# Fitting a nanobody to an AtuA-like ferredoxin-fold domain

How can a binder cover exposed hydrophobic side chains without stranding the polar groups among them? Burying nonpolar surface is generally favorable, but a polar group that loses its water needs a new partner. The target here, an AtuA-like ferredoxin-fold domain-containing protein from Actinomycetes, presents both kinds of chemistry across its strands and adjoining loops.

Target sequence: MGMIRSELGQLAYARSGDKGGNANVGLWIPQGKPDAAVDWLLATVTEEWVKTLIPEAADMPVDIVPLPNLRGVNVVIHGWLGAGVAEGVRFDPQAKGLGEWLRARIIDIPEDLLGKDAL

Starting binder, a 123-residue nanobody (VHH): EVQLLESGGGEVQPGGSLRLSCAASGFIFSEADVSWYRQAPGKQREWVSIIDDKGSTYYAESVKGRFTISRDNAKNTLYLQMSSLRAEDTAVYYCARTDVDPETLFLNVRVYWGQGTLVTVKP

Predicted starting complex, target first:
Amino acid sequence: MGMIRSELGQLAYARSGDKGGNANVGLWIPQGKPDAAVDWLLATVTEEWVKTLIPEAADMPVDIVPLPNLRGVNVVIHGWLGAGVAEGVRFDPQAKGLGEWLRARIIDIPEDLLGKDAL
Amino acid sequence: EVQLLESGGGEVQPGGSLRLSCAASGFIFSEADVSWYRQAPGKQREWVSIIDDKGSTYYAESVKGRFTISRDNAKNTLYLQMSSLRAEDTAVYYCARTDVDPETLFLNVRVYWGQGTLVTVKP
């Protein structure tokens, strides 16, 4: 299986915000992308994957909540807003930019999910 | 009132099998996404398997091929058949219902938890 370095946003939409001091990040596969991309998303989005991409979350509890009927997954990062994460490049007091920041991350994606016109 | 009551946990040898059950009440079971999560000592709770209202099943990579989720809508019961158990499967297993507010979708996801049933795979 060939892998390609691409932005997550080539496959997934994102929406994020805060709830009770936690960051809530939804990631989902829009209609028109292969159903296999949903399986990929659910297999890929783990606590370890999140903490690798968002090292500020390394010491925070992270919940992964699959939502297969919505072709997606919700990520809850506990304590996000109370941990001083506004330092550095992410000043985002309601976590509203976190989803779009994740979509811009360059990751390994199976070529089959992006089709021949991905590059 | 949503209630989820797990049973079937216990001690088992490596390579053994267990079947977990979850009795559900307080919601329309046949219309709900229901799932199993687990929490090992010193770790965060992680999802294990999900079955949606259409009967489609999904599994975490760590359990694929070894665990089978199923539902019996007539009995309002969720099951997890666990086979080829390993020491790393030792955890408290939770039945869960995931509810998504249609007006806010991914910004207001609510999970209802059972009390858990302990599975211990002997070293």

None of these binders has been made or assayed, so all structures and binding outcomes are predictions. Numbering runs sequentially along each chain and follows no antibody scheme. Each mutant carries one swap in the binder and is compared with the parent sequence, meaning the best design up to that point.

## The binding loops and the target's strands

Claim: the CDR3 mutant Phe106Ile and the starting sequence bind the target about equally. True or false?

Result: False; the mutant is predicted to bind better. Phe106 lies against target Gly26, Trp28, Leu67, Leu70, Gly72 and Val73, with a backbone hydrogen bond to Asn74. In a shifted pose, Ile106 instead meets target Arg15, Ser16 and Asn24, while binder Tyr37 gains a hydrogen bond to the backbone of target Pro66. The benefit may come from this wider rearrangement. Ile106 enters the parent sequence.

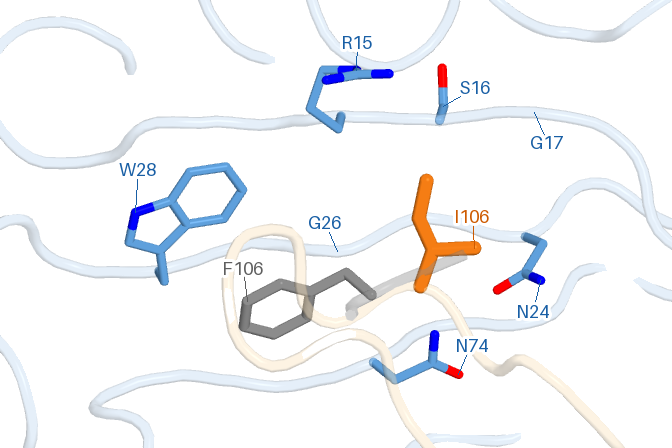
Phe106Ile, with the old side chain gray, the new one orange and target residues, including Arg15, Asn24 and Trp28, blue. Only one of the repeated predictions is pictured each time, with dashes for its possible hydrogen bonds; only those that persist from model to model count as bonds in the text.

True or false: Ala32Ser, in CDR1, would cost the binder some of its binding.

Result: True; predicted binding falls, so alanine stays. Neither residue keeps a steady contact with the target, although binder Leu105 loses its contact with target Val73. The added hydroxyl may act indirectly, but the contacts do not show how.

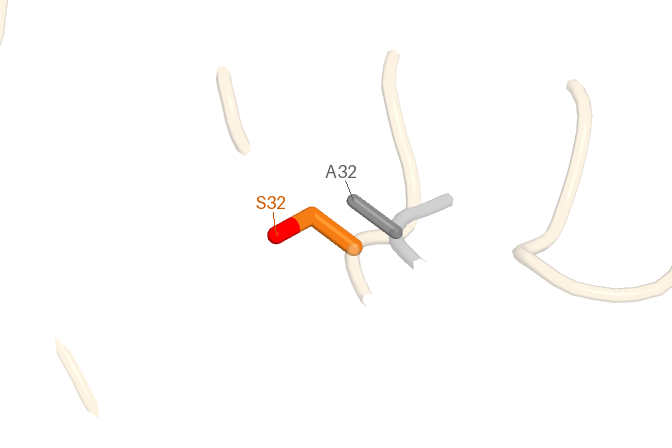
Ala32Ser, with no target residue near enough to draw.

Does Ile50Trp, in CDR2, make the association with the target less stable?

Result: Yes, the modelled association is less stable. Ile50 rests against target Pro68 and Asn69, whereas tryptophan retains only Asn69. The broad, rigid indole probably fits this target loop less well than isoleucine, which is kept.

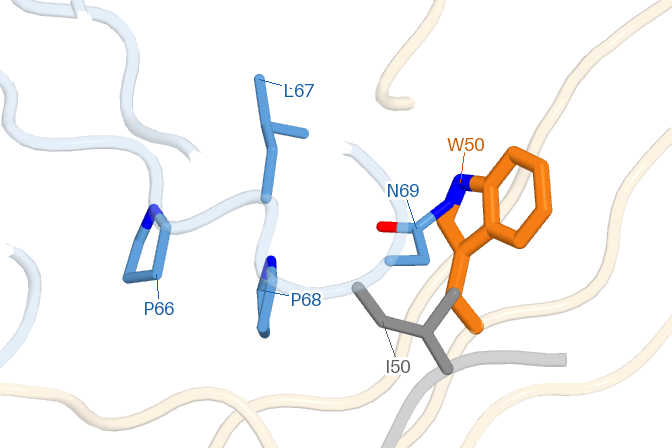
Ile50Trp beside target Pro66, Leu67, Pro68 and Asn69.

For binding to the target, is the CDR3 mutant Pro102Met an upgrade or a downgrade?

Result: A predicted downgrade. Pro102 only grazes target Leu70, and methionine finds no lasting partner. The pose shifts, breaking the hydrogen bond from binder Tyr37 to target Pro66. Proline restricts the backbone, so its value may lie in shaping the loop. It stays.

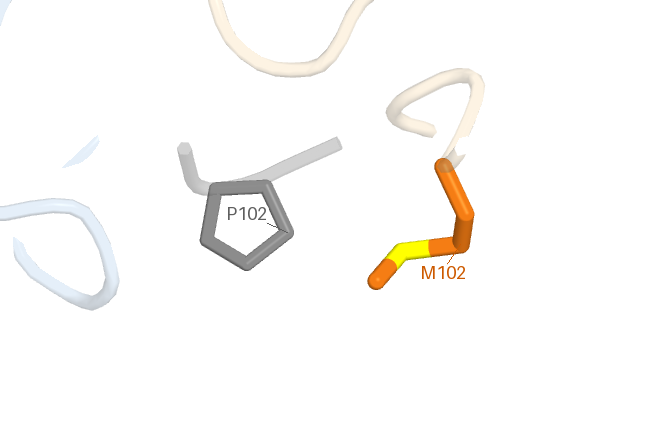
Pro102Met, with the old binder overlaid on the new pose and no target residue in range.

Claim: the CDR3 mutant Thr104Val and the parent sequence bind about equally. True or false?

Result: False; the mutant is predicted to bind worse and is dropped. Thr104 contacts target Arg15 and Trp28, while valine merely brushes Arg15 in an altered pose. The two side chains have nearly the same shape, which suggests that threonine's polarity matters here.

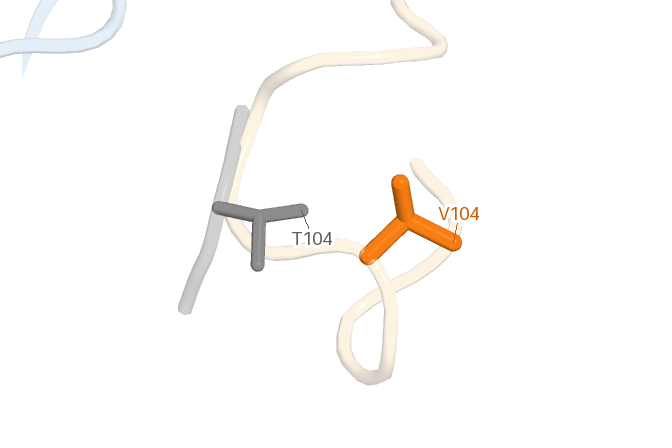
Thr104Val, with the old binder superposed on the new pose and no target residue nearby.

True or false: Leu107His, in CDR3, would sacrifice some binding.

Result: True; computed binding weakens. Leu107 sits against target Asn74 and makes a backbone hydrogen bond to Asn24. Histidine keeps neither interaction, and the pose moves. Leucine's packing may hold the backbone where it can bond, so a side-chain swap can cost a main-chain interaction. Leucine remains.

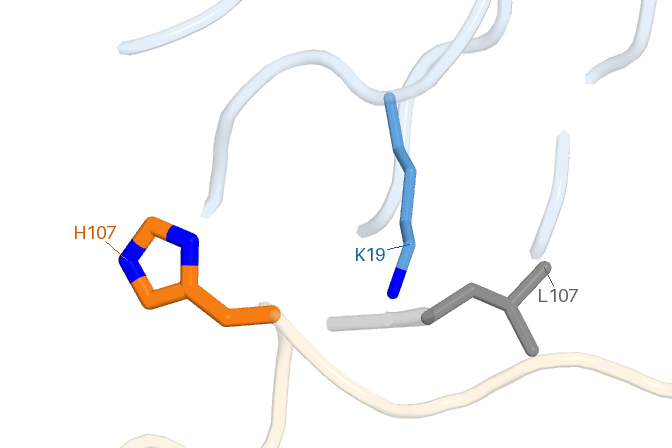
Leu107His near target Lys19, with the old binder laid onto the new pose.

Does Glu103Met, in CDR3, make the complex less stable?

Result: Yes, it is predicted to be less stable. Glu103 skims target Trp28, and methionine has no steady contact, although binder Tyr58 gains one with target Pro68. These changes do not explain the loss. A charged residue may simply suit a position that hardly meets the target, and glutamate is retained.

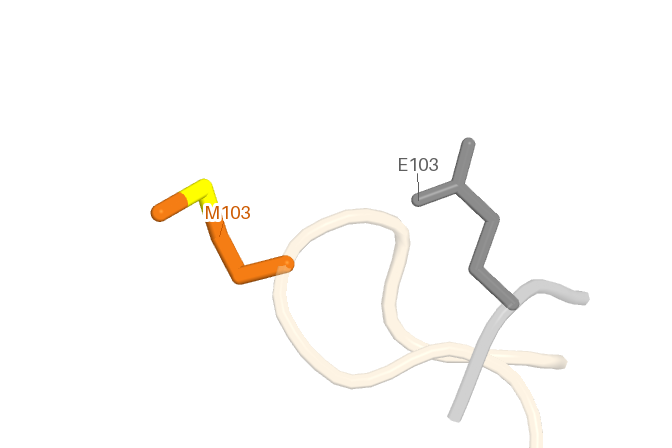
Glu103Met, with the old binder overlaid on the new pose and no target residue close enough to show.

Is the CDR3 mutant Ile106His an upgrade or a downgrade for binding?

Result: A downgrade, by prediction. Histidine hydrogen-bonds to target Arg15 and still lies against it, but gives up isoleucine's contacts with Ser16 and Asn24. Binder Leu105 also comes away from target Leu67 and Gly72. The new bond apparently fails to repay the lost packing, so Ile106 stays.

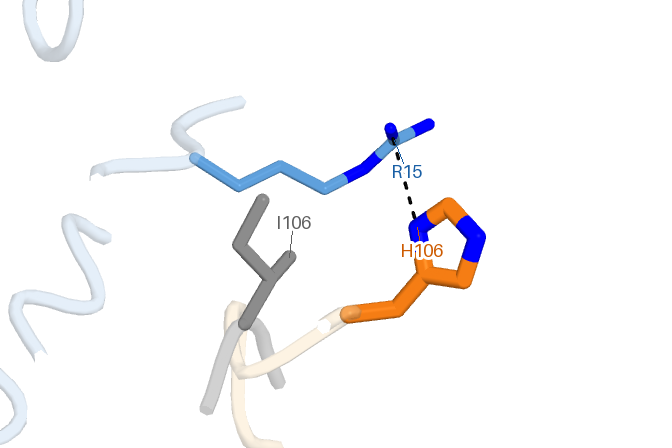
Ile106His beside target Arg15, with the old binder laid onto the new pose.

Claim: the CDR2 mutant Tyr58Ile binds about as well as the parent sequence. True or false?

Result: False; its modelled binding is worse. Both residues touch target Asn69, but the pose shifts and CDR3 trades partners, with binder Ile106 replacing Leu105 against target Trp28. These mixed changes offer no clear cause, though the aromatic ring may help seat the binder. Tyrosine is kept.

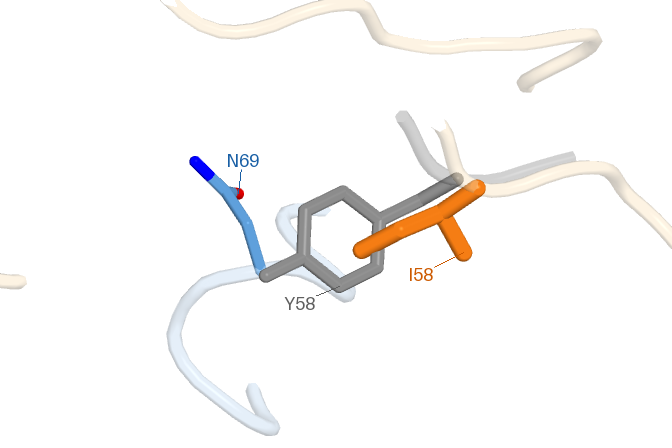
Tyr58Ile next to target Asn69.

True or false: Asn108Trp, in CDR3, would cost the binder some of its hold.

Result: True; binding is expected to drop. Asn108 makes a backbone hydrogen bond to target Lys19, whereas tryptophan leans on Gly17 and Asn24. As the pose changes, binder Val100 and Leu105 both leave target Leu67, and Leu105 also leaves target Trp28. Accommodating the large ring seems to disturb hydrophobic packing elsewhere. Asparagine remains.

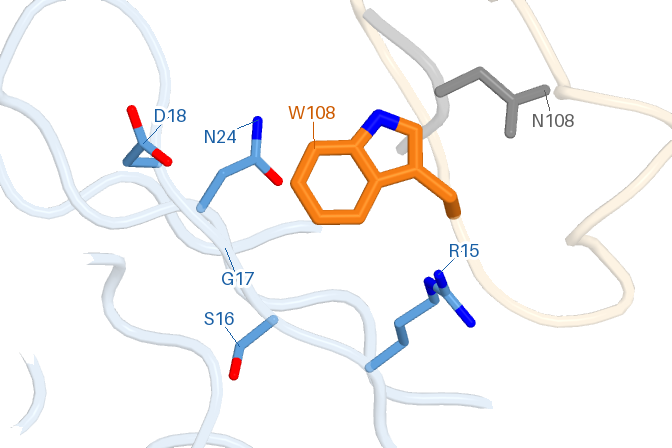
Asn108Trp near target Arg15, Gly17 and Asn24, with the old binder superposed on the new pose.

## CDR3 from its base to its center

Does Asp99Glu, near the start of CDR3, make the association less stable?

Result: No, the predicted association becomes more stable. Neither acid has a steady target contact, yet the pose shifts. Framework Gln44 of the binder gains contact with target Pro61 and a hydrogen bond to the backbone of Val62. Binder Tyr58 reaches target Leu42, while binder Tyr37 releases target Pro66. The extra methylene presumably acts through loop geometry. Glu99 joins Ile106 in the parent sequence, making this pose the reference.

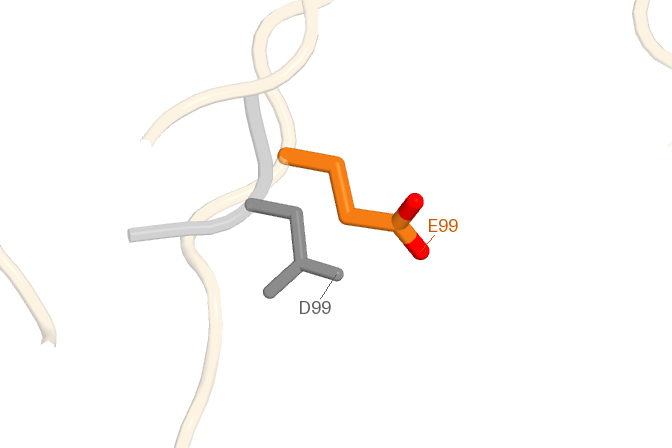
Asp99Glu, with no target residue within drawing distance.

For binding, is the CDR3 mutant Leu107Asp an upgrade or a downgrade?

Result: A computed downgrade. Leu107 now lies against target Arg15, Ser16 and Asn24, with backbone hydrogen bonds to Asn24 and Asn74. Aspartate might seem a natural partner for that arginine, but it holds none of these contacts. As with histidine, a polar group seems a poor substitute for leucine, which stays.

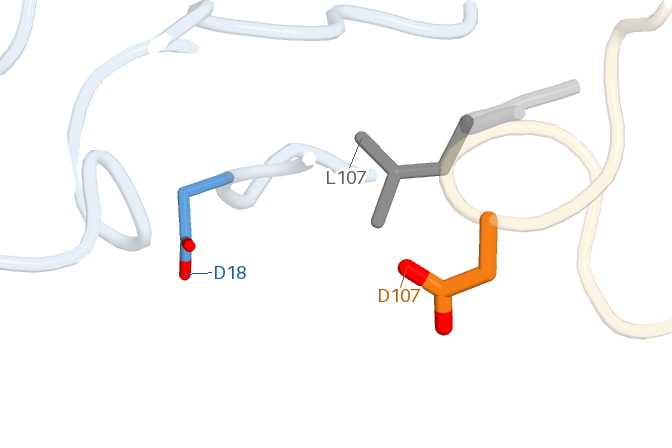
Leu107Asp near target Asp18, with the old binder overlaid on the new pose.

Claim: the CDR3 mutant Val100Trp and the parent sequence bind about equally. True or false?

Result: True, about equally in the prediction. Val100 touches target Leu67, and tryptophan extends this to Asn69 and Leu70. The wider coverage may be offset by the cost of positioning a bulky ring. With no clear gain, the parent sequence keeps valine.

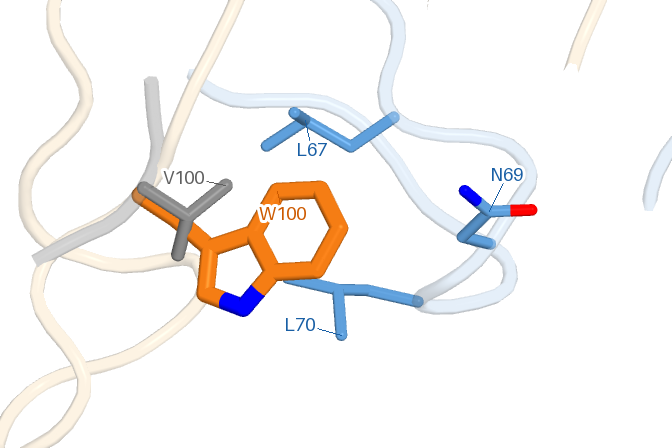
Val100Trp with target Leu67, Asn69 and Leu70.

True or false: Val111Leu, toward the end of CDR3, would give up some binding.

Result: True; modelled binding declines. Either residue rests on target Val65, but the mutant loses the hydrogen bond from binder Asn108 to target Asn24, along with the contact between binder Glu61 and target Ala43. The longer side chain may nudge the surfaces apart elsewhere. Valine is retained.

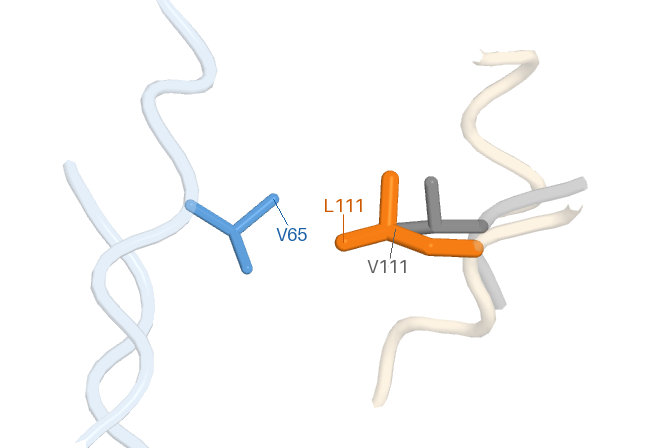
Val111Leu against target Val65.

## Around target Trp28 and the Pro68 loop

Does Ile106Gln, in CDR3, destabilize the association?

Result: Yes, predicted stability falls. In the current pose, Ile106 occupies the patch where phenylalanine starts out: target Gly26, Trp28, Leu67, Leu70, Gly72 and Val73. Glutamine preserves the backbone hydrogen bond to target Asn74 but packs only against Trp28. Its amide is probably a poor match for this largely nonpolar surface, and isoleucine stays.

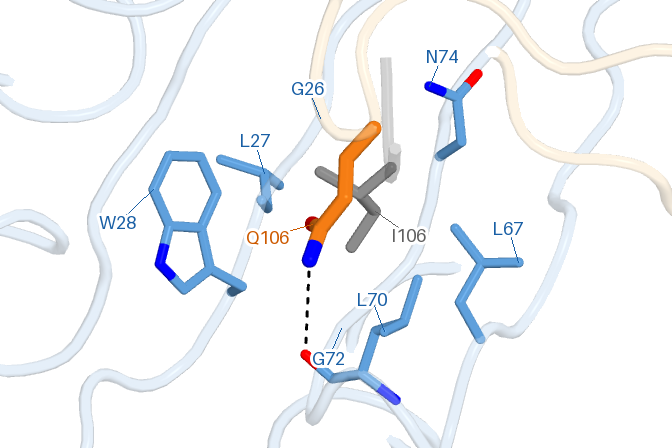
Ile106Gln among target residues including Trp28, Leu67, Leu70 and Asn74.

Is the CDR2 mutant Asp52Thr an upgrade or a downgrade for binding?

Result: A predicted upgrade. Asp52 hardly reaches target Asn69, whereas threonine settles against Pro68, and neighboring binder Asp53 gains a hydrogen bond to target Asn69. A neutral side chain with a methyl group plausibly suits the proline ring better than a carboxylate does. Thr52 is carried forward.

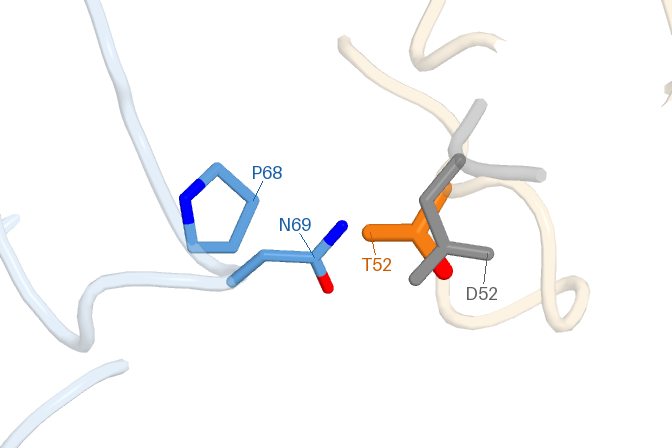
Asp52Thr beside target Pro68 and Asn69.

Claim: the CDR3 mutant Ile106Tyr and the parent sequence bind about equally. True or false?

Result: True; their computed binding is similar. Tyrosine covers less of isoleucine's patch, retaining target Trp28 and Leu70 and the backbone bond to Asn74. It adds a hydrogen bond to the backbone of target Leu70, while binder Leu107 loses its own backbone bond to target Asn74. Gains and losses appear to cancel, and Ile106 is kept.

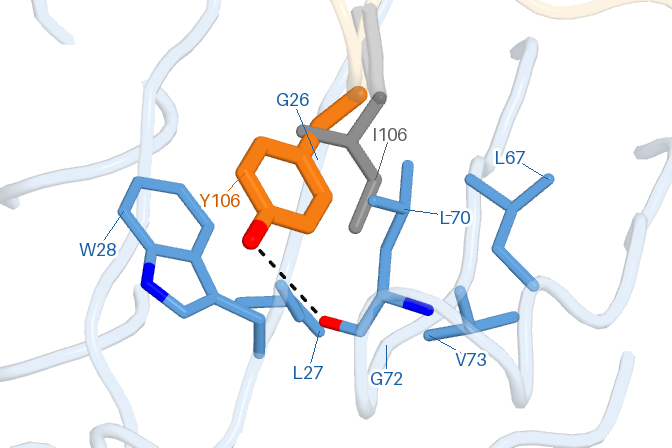
Ile106Tyr among target residues including Trp28, Leu67, Leu70 and Val73.

## What this target wants from a binder

The best design combines Asp52Thr, Asp99Glu and Phe106Ile, and is predicted to bind far better than the start.

Final sequence: EVQLLESGGGEVQPGGSLRLSCAASGFIFSEADVSWYRQAPGKQREWVSIITDKGSTYYAESVKGRFTISRDNAKNTLYLQMSSLRAEDTAVYYCARTEVDPETLILNVRVYWGQGTLVTVKP

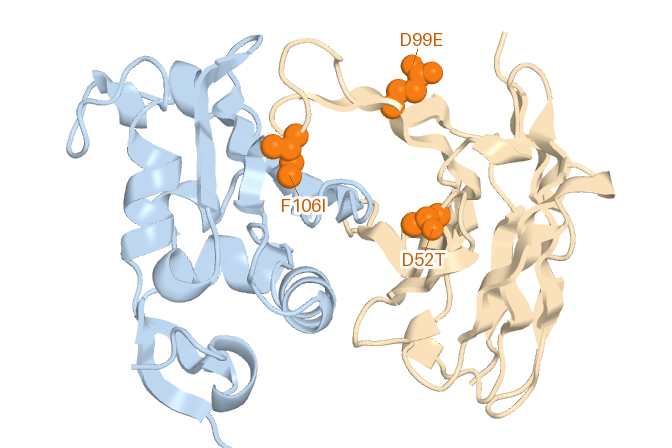
The final complex, with the target pale blue, the binder pale orange and side chains that differ from the start as orange spheres.

The predictions favor a CDR3 that lays hydrophobic side chains across the target's strands while its backbone bonds to target Asn74. Binder Ile106 covers the patch around target Trp28, Leu67 and Leu70. Tyrosine does about as well there, while phenylalanine, histidine and glutamine each trail isoleucine in the sequences where they are compared. Binder position 107 favors leucine over histidine or aspartate. Binder Val109 and Val111 cover target Val65, and binder Asn108 supplies a polar partner for target Asn24.

At the target's Pro68 loop, the models favor compact packing from binder Ile50 and Thr52 alongside aromatic Tyr58, with binder Asp33 and Asp53 hydrogen-bonding to target Asn69. The binder's framework extends the interface through Gln44, at target Pro61 and Val62, and Trp47, at target Leu42, Ile64 and Pro66, though no swap tests either.

The predictions argue against added bulk at binder positions 50, 108 and 111, and show no benefit from it at 100. They also favor keeping binder Ala32, Glu99, Pro102, Glu103 and Thr104, which lie outside the final design's main contacts and may help position the residues that make them.